# Fitting a minibinder to an actinomycete DNA hydrolase

The starting design is a 91-residue minibinder that lays two helices against a DNA hydrolase from Actinomycetes.

Target sequence, possibly one domain of the enzyme: MSETFETIRYTADVVLIDTNGRVLLIERGWDPYEGCWALPGGHVDPGETSRAAAARELEEETGVPVAADELRQLGVWDAPGRDPRGRYVTVAYLAVVPAGTPTTAGDDARRAEWWPLDALPTLAFDHADILAAI

Starting binder: DEESEDEDENTLEGQLARIKRMAKELVSMAEALVKKLKELAELLKEGDIEAFKKAFKFFRIVFDAFLSKVPKFLRAVEDYLTGKGGKKKKR

Modelled complex:
């Protein structure tokens, strides 16, 4: 037996906060955590930085266009059990937008809603920890 | 100098649209910052340390975003006023 390497799924997530103290979250439609809420985000594509992936996934899932250079890196969450599907590492980003920023209403597959930071819903994965770090 | 492949962002019309969006965002942030500063002052007067910590955390988040955007806004305006965002043409 030679070297072994752990396969890691690389993702990026966005804490998008408006000027009224709300965060944009996506309702999960499937397991794991069906019915819980999550930060917008997803897999980093081949050849893509986590910053670019964060901006792309935010816009794809919510319709909110935030330039990648407006995202501030919060940190990396890499606890081995944070995702029950396997070994996931995420880089989390933060951005601020005006209150009333429109979100996509036409995507029935994923619901995006603004939640008060002091009255969050049940969150998926370790996303409560990510939000606490802002 | 050379023509840009990124036409909308490099046109004068596109630059102006970007400047307008940035200005709206900065105004929204500034309004939130003023509101939160007033709240922080009241919380200090009341001595509510836990509420003060929460309000200050939010203030810092918006303040840092505002400070990050100000230089970008200024450069965008300067580029627009000097015509640097437009394609350099042979005349």
């Amino acid at each position: 037996m030679s070297e072994t390497f752990e396969t890691i799924r690389y993702t990026a997530d966005v804490v998008l906060i408006d000027t009224n103290g709300r965060v944009l979250l996506i309702e999960r439609g499937w397991d794991p955590y069906e019915g819980c809420w999550a930060l917008p985000g997803g897999h980093v594509d081949p050849g893509e930085t986590s910053r670019a992936a964060a901006a792309r996934e935010l816009e794809e899932e919510t319709g909110v266009p935030v330039a990648a250079d407006e995202l501030r890196q919060l940190g990396v969450w890499d606890a081995p059990g944070r995702d029950p599907r396997g070994r996931y590492v995420t880089v989390a980003y933060l951005a601020v937008v005006p209150a009333g920023t429109p979100t996509t209403a036409g995507d029935d597959a994923r619901r995006a809603e603004w939640w008060p930071l002091d009255a969050l819903p049940t969150l998926a994965f370790d996303h409560a920890d990510i939000l606490a770090a802002i | 100098d050379e023509e840009s492949e990124d036409e909308d962002e490099n046109t004068l019309e596109g630059q102006l649209a970007r400047i307008k969006r940035m200005a709206k965002e900065l105004v929204s942030m500034a309004e939130a910052l003023v509101k939160k500063l007033k709240e922080l002052a009241e919380l200090l007067k009341e001595g509510d340390i836990e509420a003060f910590k929460k309000a200050f955390k939010f203030f810092r988040i918006v303040f840092d975003a505002f400070l990050s955007k100000v230089p970008k806004f200024l450069r965008a305006v300067e580029d627009y006023l000097t015509g640097k965002g437009g394609k350099k043409k042979k005349r």

Target residues are labelled as such throughout; all others are the binder's. On helix 1, Glu25 and Ser28 rest against target Pro98, Met29 meets target Val96, and Ser28 and Ala32 contact target Thr19. On helix 2, Phe58 covers target Ile17, Thr19 and Gly21, while Lys57 and Ile61 meet target Ile134. Lys69 and Lys72 form salt bridges at an acidic patch, target Asp69 and Glu70.

Every structure here, like every gain, loss or tie, is computed rather than measured. Each mutant is compared with the parent sequence, the best design up to that point.

## The two helical faces

What does E25D/S28D/F58L/K69E do? The calculation strongly disfavors it. Asp25 and Glu69 both sit near target Glu70, so repulsion probably replaces the attraction of Lys69. Asp28 also loses serine's hydrogen bond to target Thr19.

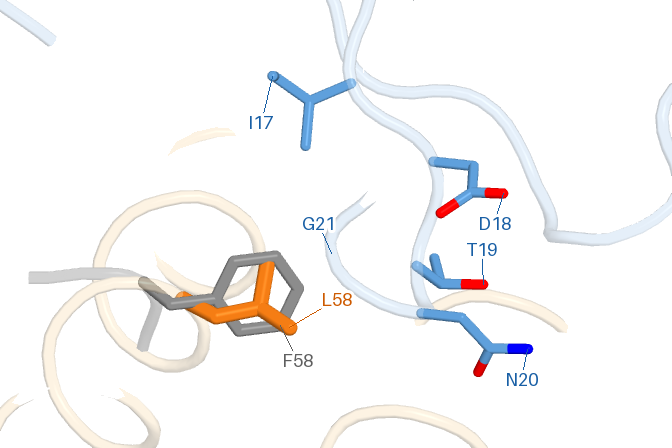
F58L, with the old side chain gray, the new one orange, and target Ile17 through Gly21 blue. Dashes in these pictures mark polar contacts in a single prediction; the discussion ignores those that don't recur across predictions.

How does M29L/K57F/F58Y/K69E fare? It is predicted to be very harmful. No reliable placement emerges, so contacts cannot explain why, though phenylalanine and glutamate could not reproduce the polar contacts of the two lysines.

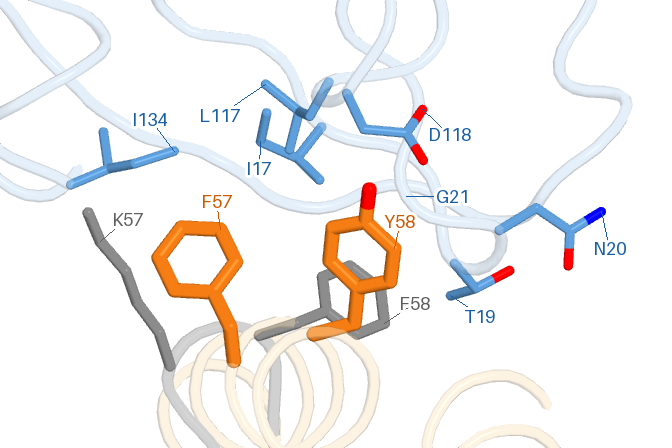
F58Y and K57F with target Ile17, Thr19, Gly21 and Ile134.

What about E25M/M29Y/F58I/K72N? This mutant is disfavored. Tyr29 spreads further than methionine and hydrogen-bonds to the backbone of target Val96, but Met25 leaves target Pro98 and Asn72 abandons the acidic patch. Those losses may outweigh the gain.

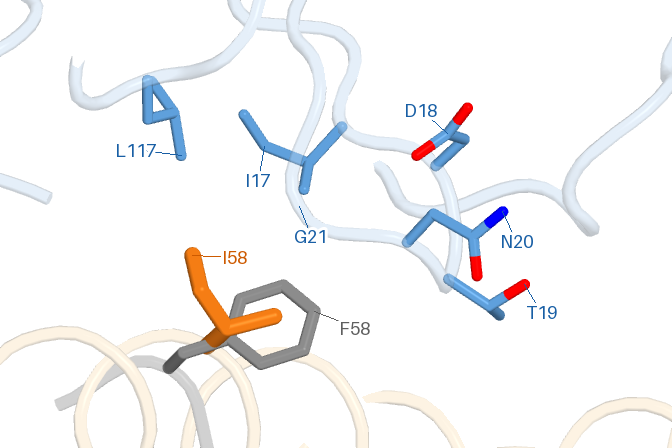
F58I with target Ile17 through Gly21 and Leu117.

What follows from E25D/M29R/A32H/K57H? The edits are strongly disfavored. Arg29 and His32 add hydrogen bonds to target Val96 and Thr19, respectively, yet positions 25 and 28 loosen from target Pro98. New hydrogen bonds may not repay the cost of taking polar groups out of water.

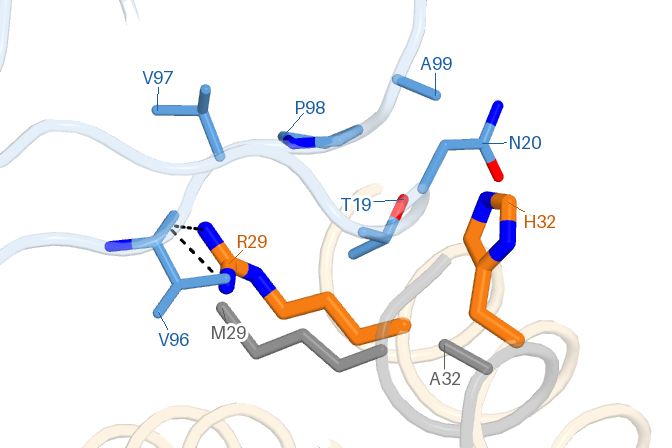
M29R and A32H with target Thr19, Val96 and Pro98.

How does E25D/K54W/F58L/K72A compare? It is predicted to be harmful. Trp54 lies against target Leu117 and Asp118, where lysine made little contact, but Leu58 covers less than phenylalanine and Ala72 leaves the acidic patch. No single edit can be blamed.

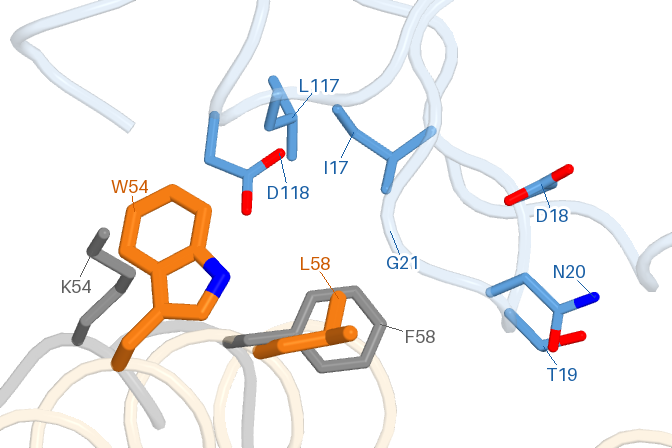
F58L and K54W with target Gly21, Leu117 and Asp118.

What happens with E25S/M29L/V62P/K72E? The calculation heavily disfavors it. The binder shifts, Lys57 leaves target Ile134, and Glu72 forfeits lysine's salt bridges. Pro62 touches more of the target than valine does, but proline lacks a backbone amide hydrogen and may distort helix 2.

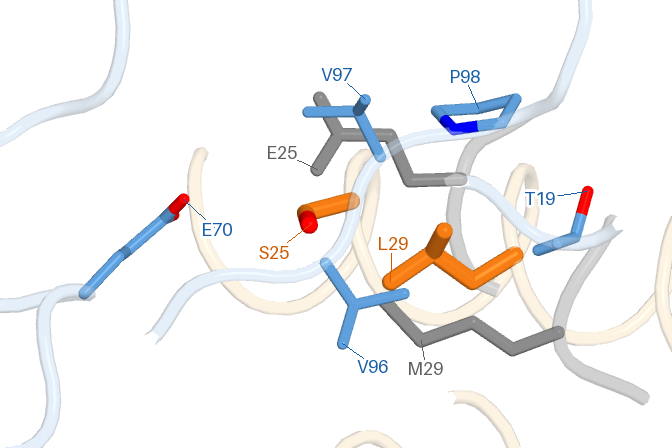
M29L and E25S with target Glu70 and Val96 through Pro98.

Where does E25D/K54R/F58W/V62N land? This mutant is strongly disfavored. Its position on the target is uncertain, leaving no contacts to interpret. Bulky Trp58 and polar Asn62, a turn apart, might disrupt a hydrophobic face.

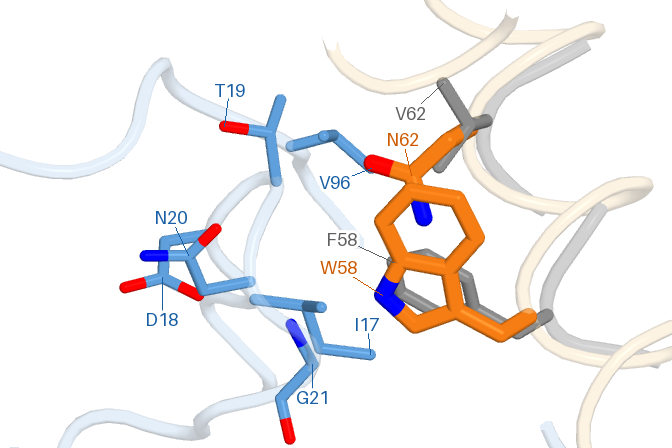
F58W and V62N with target Ile17 through Gly21 and Val96.

## Around the acidic patch

What is the effect of E25R/K57D/V62Q/K69Q? The predicted harm is large. Arg25 might seem suited to nearby target Glu70, but two contacting lysines disappear at the same time. Without a dependable model of the complex, the cause stays open.

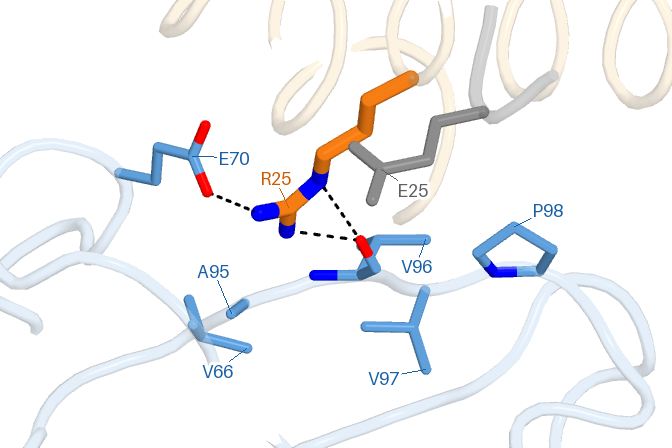
E25R with target Val66, Glu70 and Pro98.

How does E2N/S4P/E5A/K72I fare? It is predicted to be helpful and becomes the parent sequence. In the previously unengaged N-terminal loop, Pro4 meets target Pro65. Ile72 trades lysine's salt bridges for packing against target Glu70, while Arg18 and Arg21 on helix 1 now pair with the acidic patch. Removing two glutamates may ease the approach to this negative surface, though no edit is tested alone.

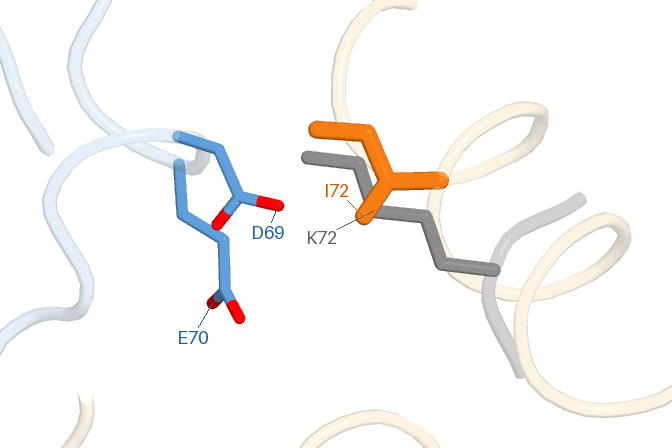
K72I with target Asp69 and Glu70.

What does N2D/M22N/A65G/K69M do? It is predicted to be harmless, with no clear gain, and is not kept. Asn22 swaps packing for a hydrogen bond to target Glu70, Met69 swaps a salt bridge for packing there, and Gly65 only grazes target Val96. The Lys69 salt bridge appears dispensable here.

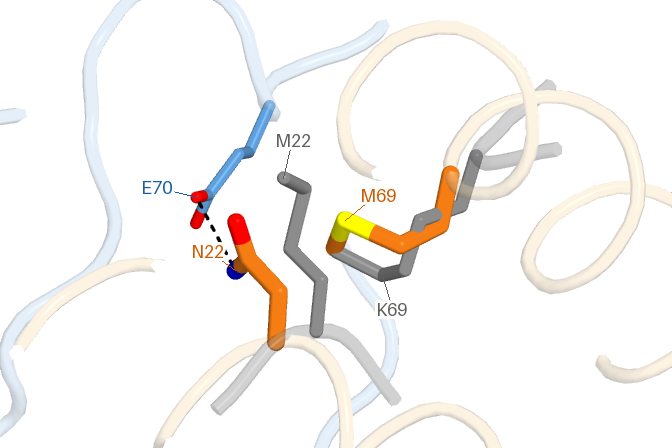
M22N and K69M with target Glu70.

And R18F/A32G/F58L/I72T? The calculation strongly disfavors this mutant. Phe18 cannot keep arginine's salt bridges, Gly32 loses target Thr19, and Thr72 loses target Glu70. The binder shifts, plausibly because several supports go at once.

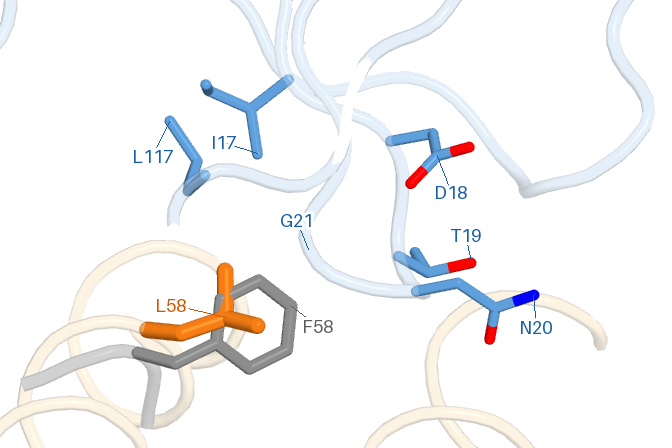
F58L with target Thr19, Gly21 and Leu117.

What comes of E25W/F58L/R60K/K69L? The calculation favors it, and all four edits enter the parent sequence. Glu25 sits near the like charge of target Glu70; Trp25 removes that charge and reaches beyond target Pro98 to target Pro65, Val66 and Val97. A broad ring suits these nonpolar residues and may drive the gain, although its effect is not isolated.

Leu69 replaces a salt bridge with packing against target Glu70, Leu58 keeps target Gly21 but loses target Thr19, and position 60 stays unengaged. Meanwhile, Asn2 gains hydrogen bonds to the backbone of target Ala52 and Ala68, and the Ala5 backbone bonds to target Glu59.

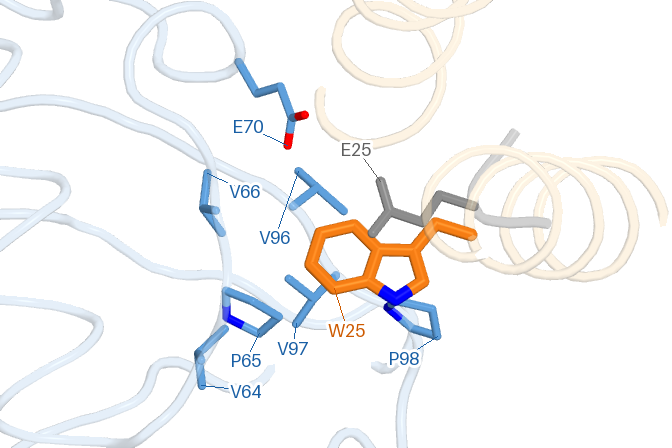
E25W with target Pro65, Val66, Glu70, Val97 and Pro98.

## The N-terminal loop and the interface rim

How does E7V/R21M/D64P/I72Q compare? It is predicted to be very harmful. Met21 loses arginine's hold on target Pro65 and Glu70, and Gln72 only brushes the acidic patch. Pro64 removes a salt bridge to target Arg72 and may bend helix 2. Asn2 also detaches.

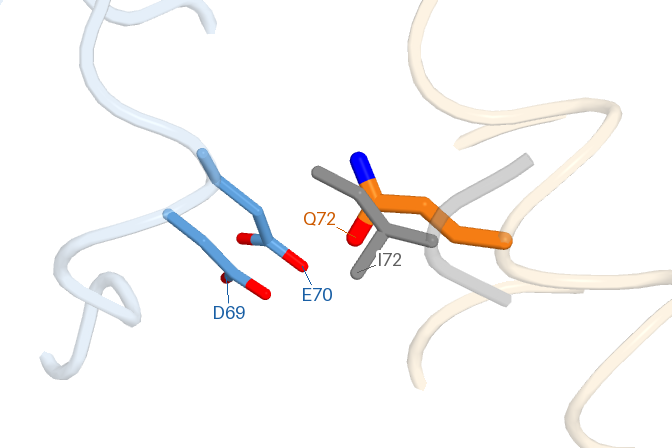
I72Q with target Asp69 and Glu70.

What happens with A5S/R18D/K54Q/V62S? These edits are heavily disfavored. The binder sits in a different arrangement, without the salt bridges from Arg18 to the acidic patch or from Lys54 to target Asp118. Ser62 finds a hydrogen bond to target Asn20, which apparently cannot compensate.

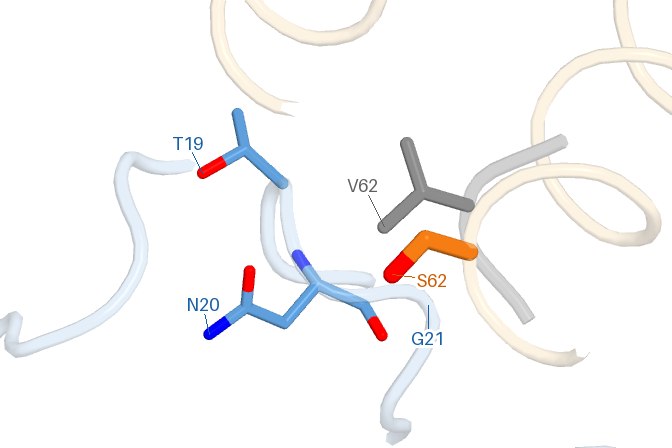
V62S with target Thr19, Asn20 and Gly21, the old binder superimposed on the new pose.

What about E7N/K54L/K57E/L58T? The calculation disfavors it. Leu54 still touches target Asp118 but cannot pair with its charge, and Glu57 leaves target Ile134. Thr58 retains target Gly21, so the missing lysines and the loss of Asn2's contacts are likelier causes.

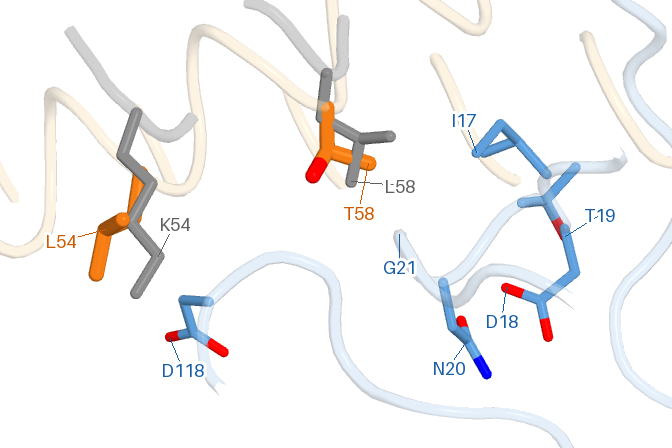
L58T and K54L with target Gly21 and Asp118.

How does A5Y/M22R/S28W/K54N fare? It is predicted to be harmful. Arg22 adds salt bridges to the acidic patch and Trp28 keeps target Pro98, but Asn54 loses target Asp118, and the hydrogen bonds at positions 2 and 5 vanish. The added charge pairing seems insufficient to offset this.

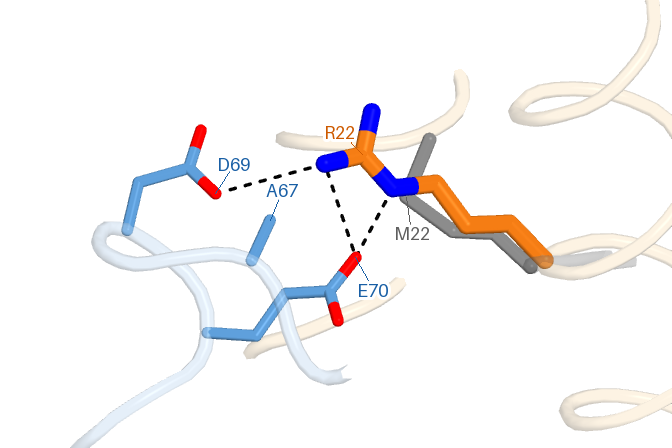
M22R with target Ala67, Asp69 and Glu70.

## The whole interface

The best design carries E2N/S4P/E5A/E25W/F58L/R60K/K69L/K72I. The calculation strongly favors it over the start and models its interface with confidence.

Final binder: DNEPADEDENTLEGQLARIKRMAKWLVSMAEALVKKLKELAELLKEGDIEAFKKAFKLFKIVFDAFLSLVPIFLRAVEDYLTGKGGKKKKR

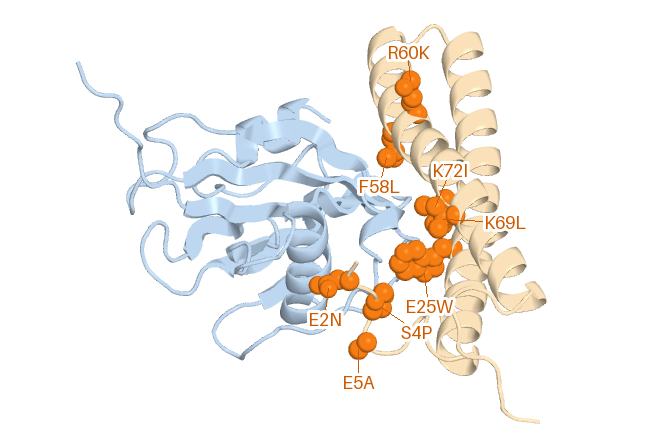
The final complex, with the target pale blue, the binder pale orange, and side chains changed from the start as orange spheres.

Because edits come in groups, preferences at single positions are inferences. The predictions favor a large aromatic at 25 against the target's prolines and valines, supported by Met29, small Ser28 and Ala32, and nonpolar Ile61, Val62 and Ala65. Position 58 accepts leucine or phenylalanine.

At target Asp69 and Glu70, they favor arginines at 18 and 21, alongside which aliphatic side chains serve at 69 and 72. The favored rim keeps Lys54 opposite target Asp118, Lys57 against target Ile134 and Asp64 opposite target Arg72, with a less acidic loop attached through Asn2, Pro4 and Ala5.

The predictions disfavor combinations that bring new acidic side chains to the acidic patch, put proline in helix 2, make position 62 polar, or remove the positive charges at 18, 21, 54 or 57.